Mutating a minibinder against a biotin/lipoyl-containing protein

The target is a biotin/lipoyl-containing protein from Methylobacterium, or possibly one domain of it.

Target sequence: MIQINADPDSMPLPASRRPLFERLEAREAAMPDVRVSENLWSTGMLPEGILERWIVQDGARVQAGEAVAAVRIGEALHDIVSPAGGRLEVMACASEVVDPGCIIAEVHA

Starting binder sequence: QSLEDALLDFQEAVLESRLAGDPERARKLRRFIAIKRRIYAENREQLTKAFYVEQFEESARYVRRVFRRPSARIRRKMRAVERLIAQ

Modelled complex:
Amino acid sequence: MIQINADPDSMPLPASRRPLFERLEAREAAMPDVRVSENLWSTGMLPEGILERWIVQDGARVQAGEAVAAVRIGEALHDIVSPAGGRLEVMACASEVVDPGCIIAEVHA
Amino acid sequence: QSLEDALLDFQEAVLESRLAGDPERARKLRRFIAIKRRIYAENREQLTKAFYVEQFEESARYVRRVFRRPSARIRRKMRAVERLIAQ
């Protein structure tokens, strides 16, 4: 009987196949940030958005991929998801202007 | 000149004309267009002519809504996009 798939990785890696340098930088971050992705501005003619509302409360425990806020750009409403599990610290207020790539919260593991 | 570049040049010209005299808004415009150029370049193999046509049509509707009479520069860039779409 042969066990050939027991190769313990010393580091858990995300499912992403991003370049190694970028993955190493992500692992060195103190806390994952909840950012409003720049990709939301790949269409349309409006250079900014509005944080329309928070879906979860400040201090709530959240899971990776869970929607935590809604951002409006023009007539489109976009859910912003948490990049990680942990305790959410809200850093931006509802109804405030958001710019591409801005941080609106942090997640504390 | 590619259709992607012509579209982005058109959108930039429209927004520059819209935001004249407001330096803070001009900085946001430059950042916004730079972000689009980067995203389109990074995803070019996945973007189709239909996508660029849709973006052009949205931008043309924006021009009609916000300008009484668009400038000659805007009209030239619009025609450049139209020509590339017709190819």

Every structure and outcome here is a computer prediction, not a laboratory measurement.

Evaluate Lys28 to Tyr, Gln55 to Ile and Glu58 to Tyr in the starting binder: better, worse or equivalent?

Result: A far worse predicted binder, with no reliable placement on the target. Lys28, on helix 2, forms salt bridges with the target's Glu48 and Asp99, while Gln55, on helix 3, hydrogen-bonds to the backbone of its Gly44. Neither replacement can supply those bonds, a likelier problem than changing the peripheral Glu58. The starting design remains the incumbent, the best so far.

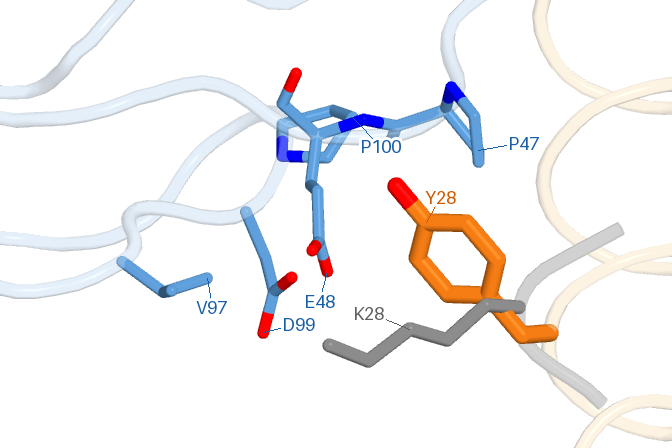
Lys28 to Tyr overlaid on the earlier pose near target Glu48 and Asp99, with the old side chain gray, the new one orange and target residues blue. Here and below, any dashes link polar atoms that lie close in one sampled model; the text counts only contacts that most of the models share.

Will the target be bound less tightly after Tyr62 to Phe, Ala72 to Glu and Met78 to Gln?

Result: No, more tightly, by prediction. On helix 3, Phe62 lies against the target's Met45 as tyrosine did, and shedding the hydroxyl may suit that oily neighbor. The other mutations, on helix 4, make no lasting target contact, and the binder's Tyr40 stops packing against target Ser42. Credit cannot be divided, but all three mutations enter the incumbent.

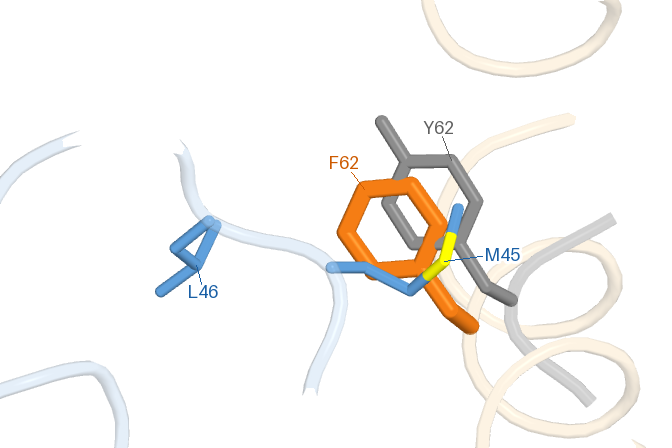
Tyr62 to Phe beside target Met45 and Leu46.

Assume Leu19 to Phe and Ala26 to Arg are introduced. Is binding predicted to drop?

Result: No, it is predicted to rise. Leu19, on helix 1, has no steady hold on the target, whereas Phe19 just reaches its Pro47. Aromatic rings pair well with proline, though so light a touch is uncertain evidence. Position 26, on helix 2, stays out of contact. Both mutations are carried forward.

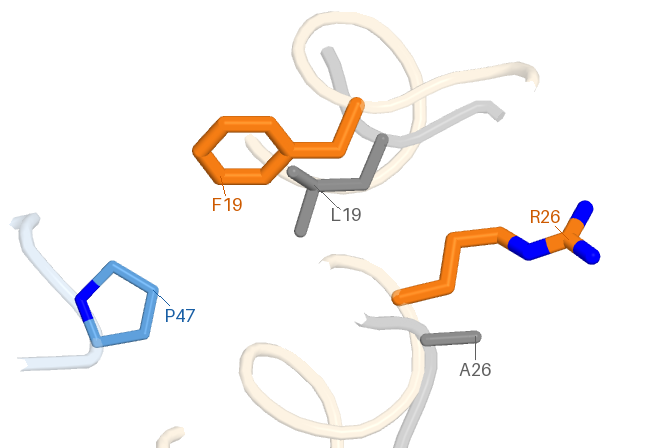
Leu19 to Phe and Ala26 to Arg, with target Pro47.

Is this binder improved by Leu29 to Ala and Arg64 to Glu?

Result: It appears so; predicted binding strengthens. Position 29, on helix 2, grazes the target's Pro47 before and after, and position 64, on helix 3, stays clear of the target. The contacts do not explain the gain. This variant becomes the incumbent.

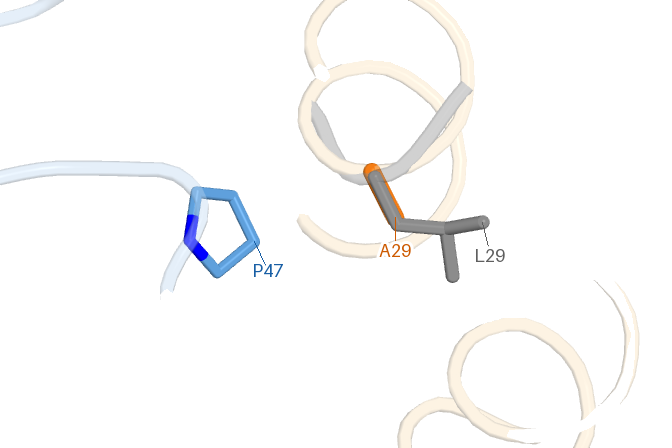
Leu29 to Ala next to target Pro47.

Evaluate Lys28 to Arg with Gln55 to Arg: better, worse or equivalent?

Result: A worse predicted binder, so the incumbent stays. Arg28 keeps the salt bridges to target Glu48 and Asp99 and adds packing on Glu48 and Val97. Arg55 still touches target Thr43 but loses the bond to Gly44, which the binder's Glu58 picks up. The binder's Arg31 also switches from target Glu38 to Asp99. The rearranged network may be less favorable despite its new contacts.

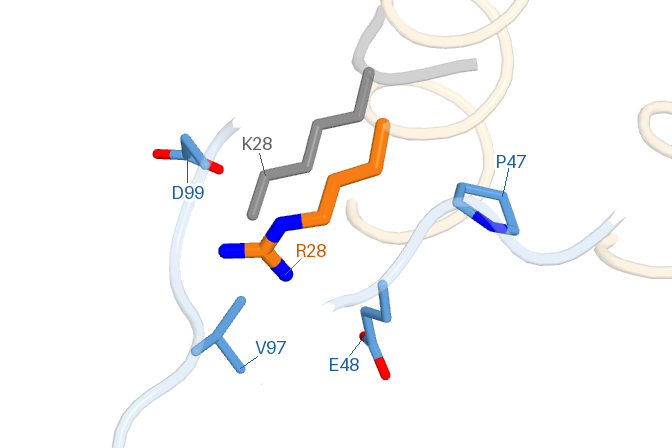
Lys28 to Arg among target Glu48, Val97 and Asp99.

Will the target be bound less tightly after Val14 to Tyr and Lys36 to Leu?

Result: Yes, far less tightly in the prediction, and the step is rejected. Lys36, on helix 2, lies along target Ser42 and Thr43 and hydrogen-bonds to the Gly44 backbone; leucine keeps only the Thr43 contact. The pose shifts, pulling the binder's Phe51 off Thr43 and breaking the bond from Gln55 to Gly44. Tyr14, on helix 1, still meets target Met45, though its bulk may contribute to the shift.

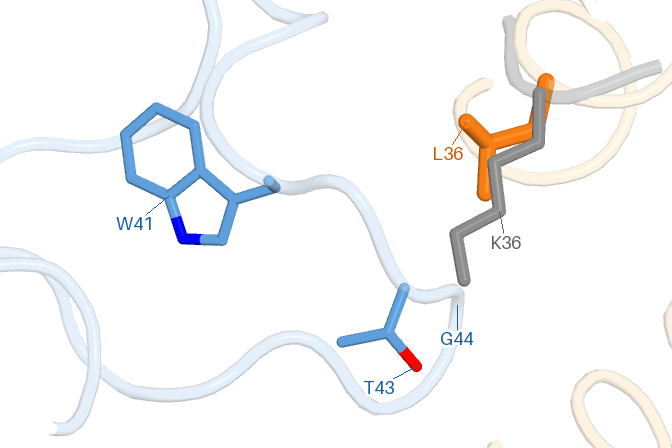
Lys36 to Leu near target Thr43 and Gly44, with the old binder overlaid on the new pose.

Assume Ala29 to Tyr and Phe32 to Val are introduced. Is binding predicted to drop?

Result: Yes, it is predicted to drop sharply, and neither is kept. Phe32, on helix 2, covers the target's Trp41, Met45, Leu46 and Pro47, while the smaller valine reaches only Trp41 and Pro47. Tyr29 packs against Pro47, apparently without compensating. The binder's Lys28 also loses target Glu48, and Lys36 leaves target Thr43.

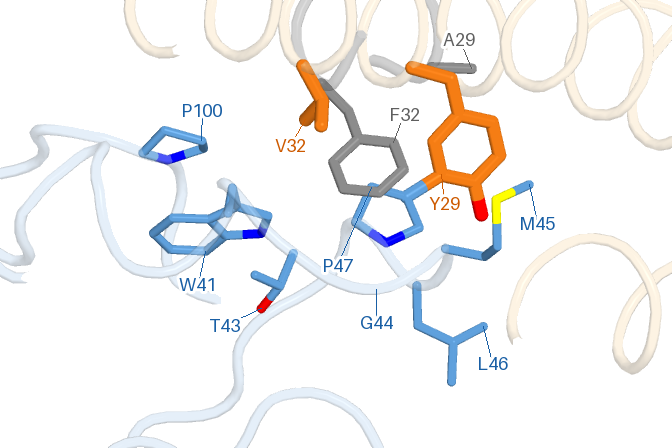
Phe32 to Val and Ala29 to Tyr, with target Trp41, Met45, Leu46 and Pro47.

Is this binder improved by Arg38 to Gln, Gln55 to Met and Glu58 to Ala?

Result: It appears not; predicted binding worsens greatly, and no dependable pose emerges. The binder's Arg38, on helix 2, pairs with the target's Glu38, a salt bridge that neutral glutamine cannot form. Methionine likewise cannot replace Gln55's hydrogen bond to target Gly44. Glu58 only skims the target, so the other losses probably matter more. The incumbent stands.

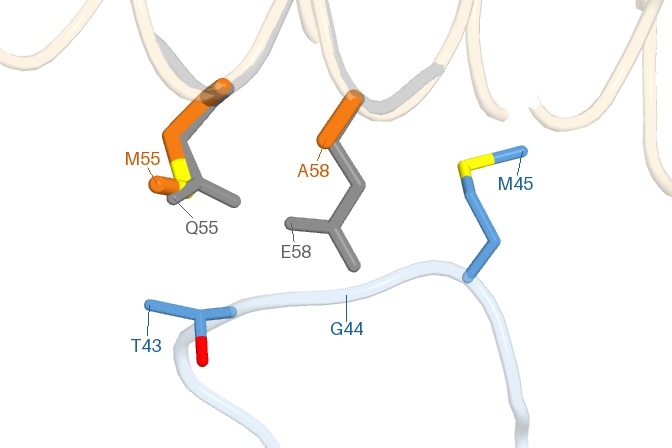
Gln55 to Met and Glu58 to Ala overlaid on the earlier pose, by target Thr43, Gly44 and Met45.

Evaluate Arg31 to Met with Gln55 to Lys: better, worse or equivalent?

Result: A far worse predicted binder, which is discarded. Arg31, on helix 2, forms a salt bridge with target Glu38, packs on Pro100 and bonds to its backbone. Met31 does none of this, and the binder's Ile35 slips off Glu38. Lys55 keeps target Thr43 but misses the Gly44 backbone, suggesting that a hydrogen-bond donor also needs the right geometry.

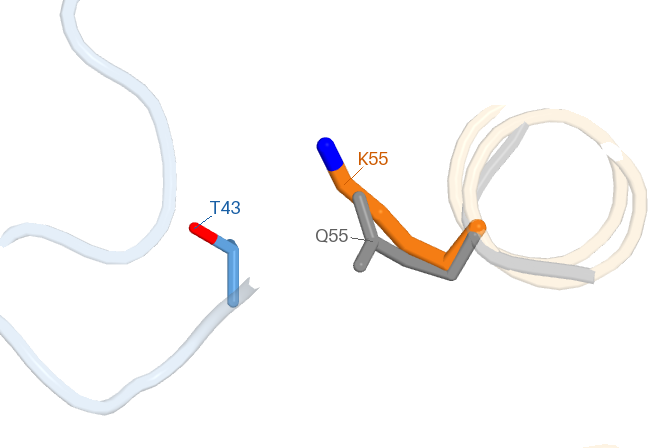
Gln55 to Lys beside target Thr43, with the old binder overlaid on the new pose.

Will the target be bound less tightly after Lys28 to Leu and Phe62 to Leu?

Result: Yes, much less tightly, by prediction, so the incumbent holds. Leu28 merely brushes target Pro47, Glu48 and Asp99, offering hydrocarbon where lysine offered a complementary charge. The binder's Arg31 also loses its salt bridge to target Glu38. Leu62 still packs on target Met45, which makes position 28 the likelier cause.

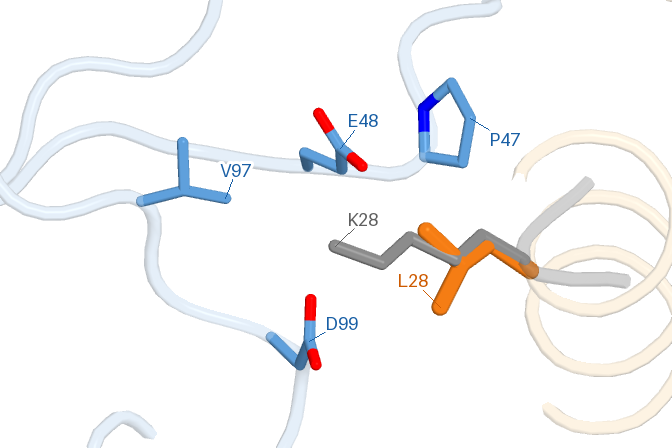
Lys28 to Leu facing target Pro47, Glu48 and Asp99.

Assume Phe19 to Tyr and Ile35 to Lys are introduced. Is binding predicted to drop?

Result: Yes, a steep drop is predicted, with no convincing pose, and both are dropped. In the incumbent, Phe19 rests on target Pro47, and Ile35, on helix 2, packs against target Glu38 and Pro100. Lysine might seem a natural partner for glutamate, but this spot may need isoleucine's compact, nonpolar shape. The added hydroxyl at position 19 could also contribute.

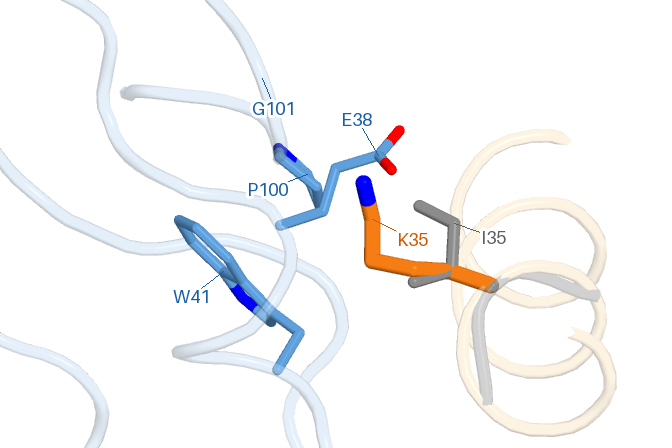
Ile35 to Lys overlaid on the earlier pose, near target Glu38, Trp41 and Pro100.

Is this binder improved by Val14 to Ile and Phe32 to Glu?

Result: It appears not; predicted binding is far weaker and the placement uncertain. Isoleucine is a modest enlargement of Val14, which touches target Met45. Glu32 is more drastic, putting a charge where a ring covered the hydrophobic patch from target Trp41 to Pro47. The cost of burying that charge is the more plausible explanation. The incumbent is unchanged.

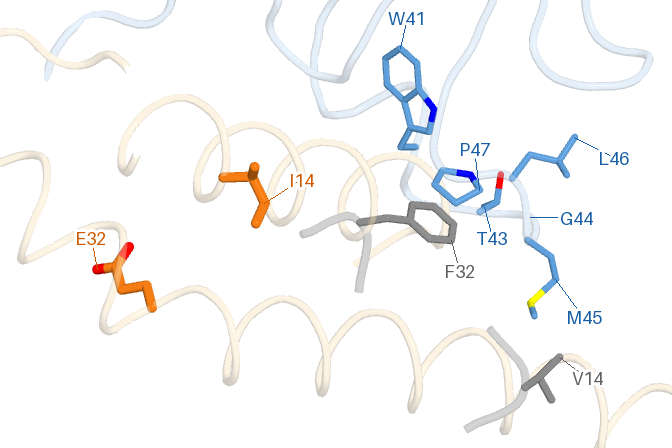
Phe32 to Glu and Val14 to Ile overlaid on the earlier pose, by target Trp41, Met45 and Pro47.

Evaluate Phe51 to Tyr with Glu58 to Ile: better, worse or equivalent?

Result: Roughly equivalent in predicted binding, so the incumbent stays. On helix 3, Tyr51 trades packing on target Thr43 for a hydrogen bond to the Ser42 backbone, and the binder's Gln55 gains one to Thr43. Ile58, like the glutamate, makes only glancing contact. The new bonds may simply offset the lost packing.

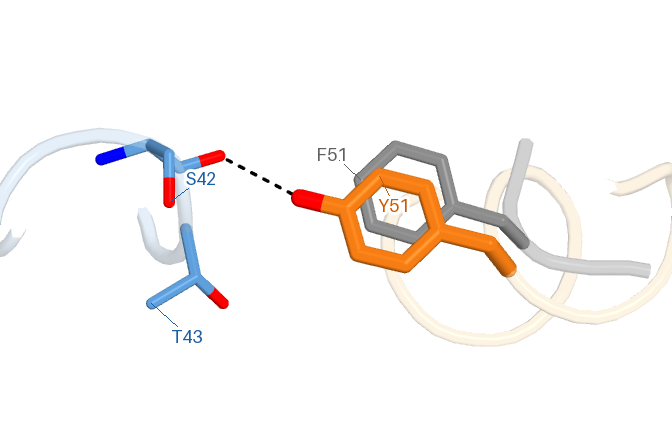
Phe51 to Tyr beside target Ser42 and Thr43.

Will the target be bound less tightly after Ala29 to Ser and Phe32 to Tyr?

Result: Yes, far less tightly in the model, and neither is adopted. Ser29 grazes target Pro47 as alanine does. Tyr32 keeps phenylalanine's packing partners and adds hydrogen bonds to the backbone of target Thr43, Gly44 and Met45. These contacts do not explain the decline, although stripping water from a hydroxyl can cost more than its bonds repay.

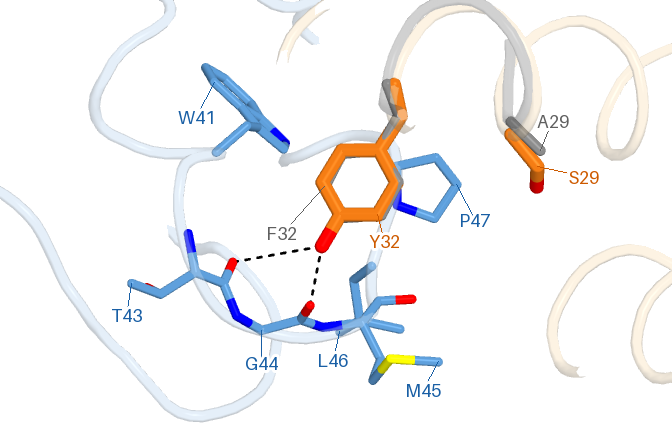
Phe32 to Tyr and Ala29 to Ser, with target Trp41 and the stretch from Thr43 to Pro47.

Assume Ile35 to Asn, Phe51 to Asn and Gln55 to Ser are introduced. Is binding predicted to drop?

Result: Yes, it is predicted to plunge, leaving no trustworthy pose. Small polar side chains replace those that pack on target Glu38 and Pro100 (Ile35) and on Thr43 (Phe51 and Gln55). Serine is probably also too short to reach target Gly44. No single mutation can be blamed, and none is kept.

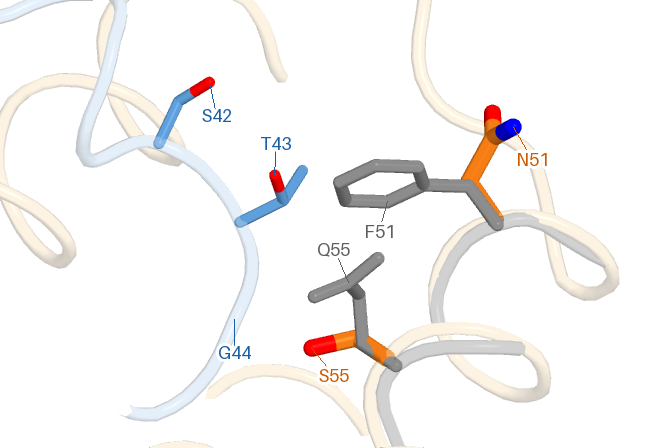
Gln55 to Ser and Phe51 to Asn overlaid on the earlier pose, by target Ser42, Thr43 and Gly44.

Is this binder improved by Ala29 to Gly and Ile35 to Glu?

Result: It appears not; predicted binding falls a long way, and the pose is unresolved. Glu35 would set a negative charge beside the target's Glu38 while giving up nonpolar packing on Pro100. Glycine, replacing an alanine that hardly meets the target, may also loosen helix 2. The incumbent remains.

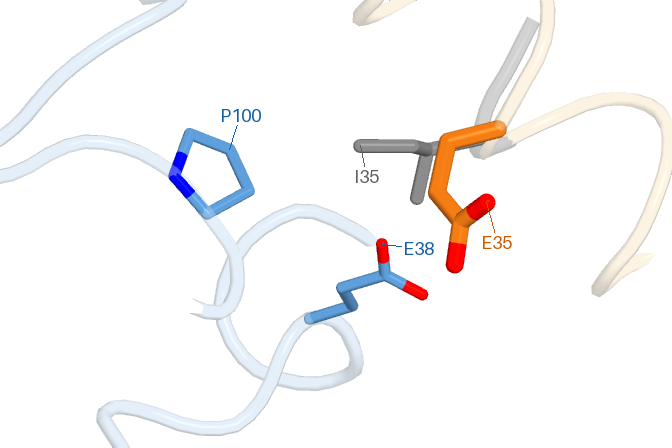
Ile35 to Glu overlaid on the earlier pose, near target Glu38 and Pro100.

Evaluate Leu15 to Tyr with Phe32 to Tyr: better, worse or equivalent?

Result: A far worse predicted binder, also set aside. Tyr15, on helix 1, keeps leucine's contact with target Met45 and adds a bond to the Leu46 backbone. Tyr32 leaves target Met45 and Leu46, reaching Pro100 and the Glu48 backbone instead, while the binder's Arg31 loses target Glu38. Both Tyr32 variants fare badly, suggesting that the hydroxyl is unwelcome, though neither isolates it.

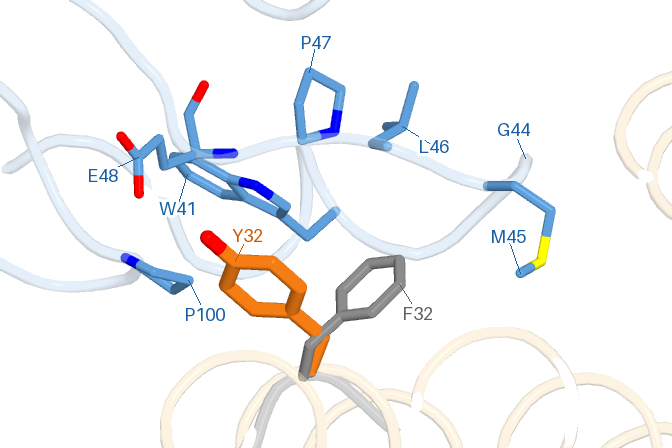
Phe32 to Tyr among target Trp41, Pro47, Glu48 and Pro100.

Will the target be bound less tightly after Phe32 to Val and Gln55 to Ser?

Result: Yes, less tightly, by prediction, so the incumbent stays. Val32 again misses target Met45 and Leu46, and Ser55 has no steady contact. The binder's Lys36 leaves target Thr43 but bonds to the backbone of Trp41 and Ser42, and Lys28 gains packing on target Pro47. These adjustments may explain why the loss is milder than with Val32 and Tyr29.

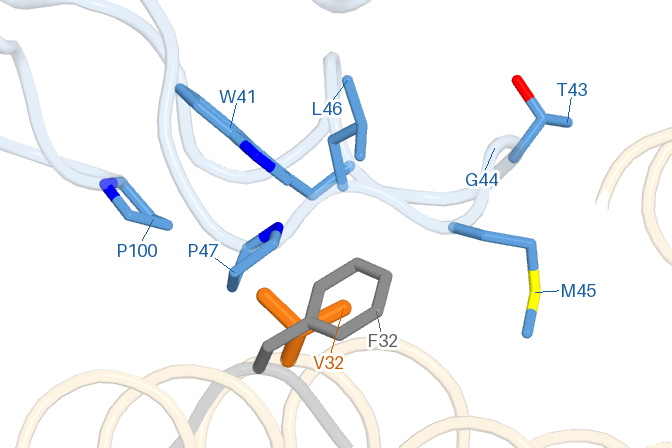
Phe32 to Val, with target Trp41, Met45, Leu46 and Pro47.

Assume Lys28 to Tyr and Ile35 to Tyr are introduced. Is binding predicted to drop?

Result: Yes, a large drop is predicted, without a credible pose, and the step is rejected. Tyr28 cannot form lysine's salt bridges to target Glu48 and Asp99, and Tyr35 may be too bulky for isoleucine's place against target Glu38 and Pro100.

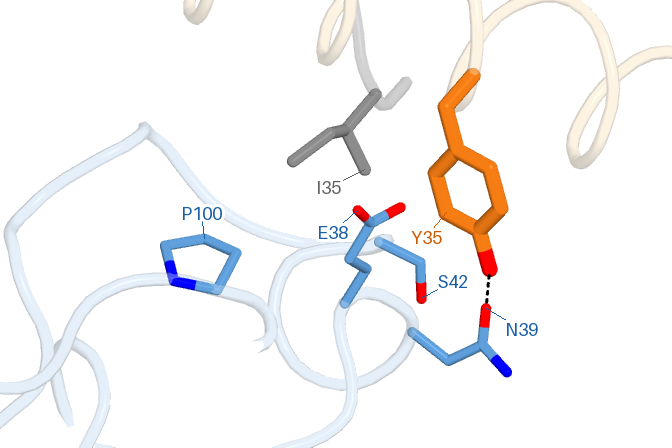
Ile35 to Tyr overlaid on the earlier pose, near target Glu38, Asn39, Ser42 and Pro100.

The best design overall is the incumbent from the fourth step, carrying Leu19 to Phe, Ala26 to Arg, Leu29 to Ala, Tyr62 to Phe, Arg64 to Glu, Ala72 to Glu and Met78 to Gln. It is predicted to bind far better than the start, with a confidently modelled interface.

Final binder sequence: QSLEDALLDFQEAVLESRFAGDPERRRKARRFIAIKRRIYAENREQLTKAFYVEQFEESARFVERVFRRPSERIRRKQRAVERLIAQ

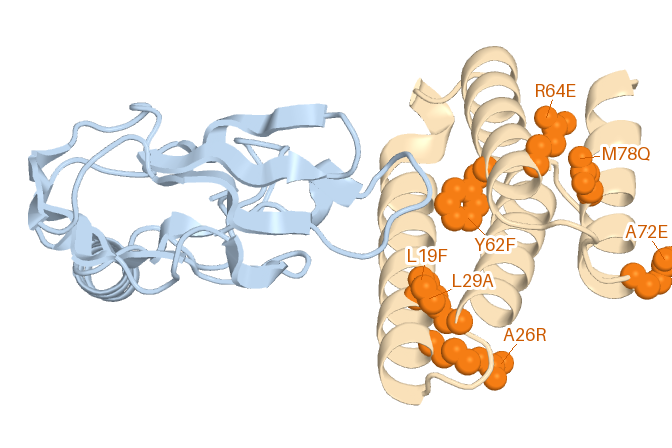
The whole final complex, target pale blue and binder pale orange, with side chains that differ from the start as orange spheres.

What does this target want from a binder? The predictions favor nonpolar cover for its Trp41, Met45, Leu46 and Pro47, centered on the binder's Phe32. The binder's Gln11, Val14, Leu15, Ser59 and Phe62 surround Met45, and Phe19 meets Pro47. They also favor positive charges facing the target's acids: Lys28 for Glu48 and Asp99, and Arg31 and Arg38 for Glu38, with a compact hydrophobic Ile35 against Glu38 and Pro100.

The target's loop backbone calls for well-placed hydrogen-bond donors, with Lys36 and Gln55 reaching Gly44 and Tyr40 reaching Ser42. Binder position 51 appears to accept either Phe or Tyr, and position 58 seems tolerant.

The predictions disfavor shrinking Phe32 or making it polar, putting charged, polar or bulky residues at position 35, removing the positive charges, and replacing Gln55. Because mutations always came in groups, these preferences are inferences. The favored changes lie at the rim of the interface or away from it, while extra hydrogen bonds in its center bring no predicted gain.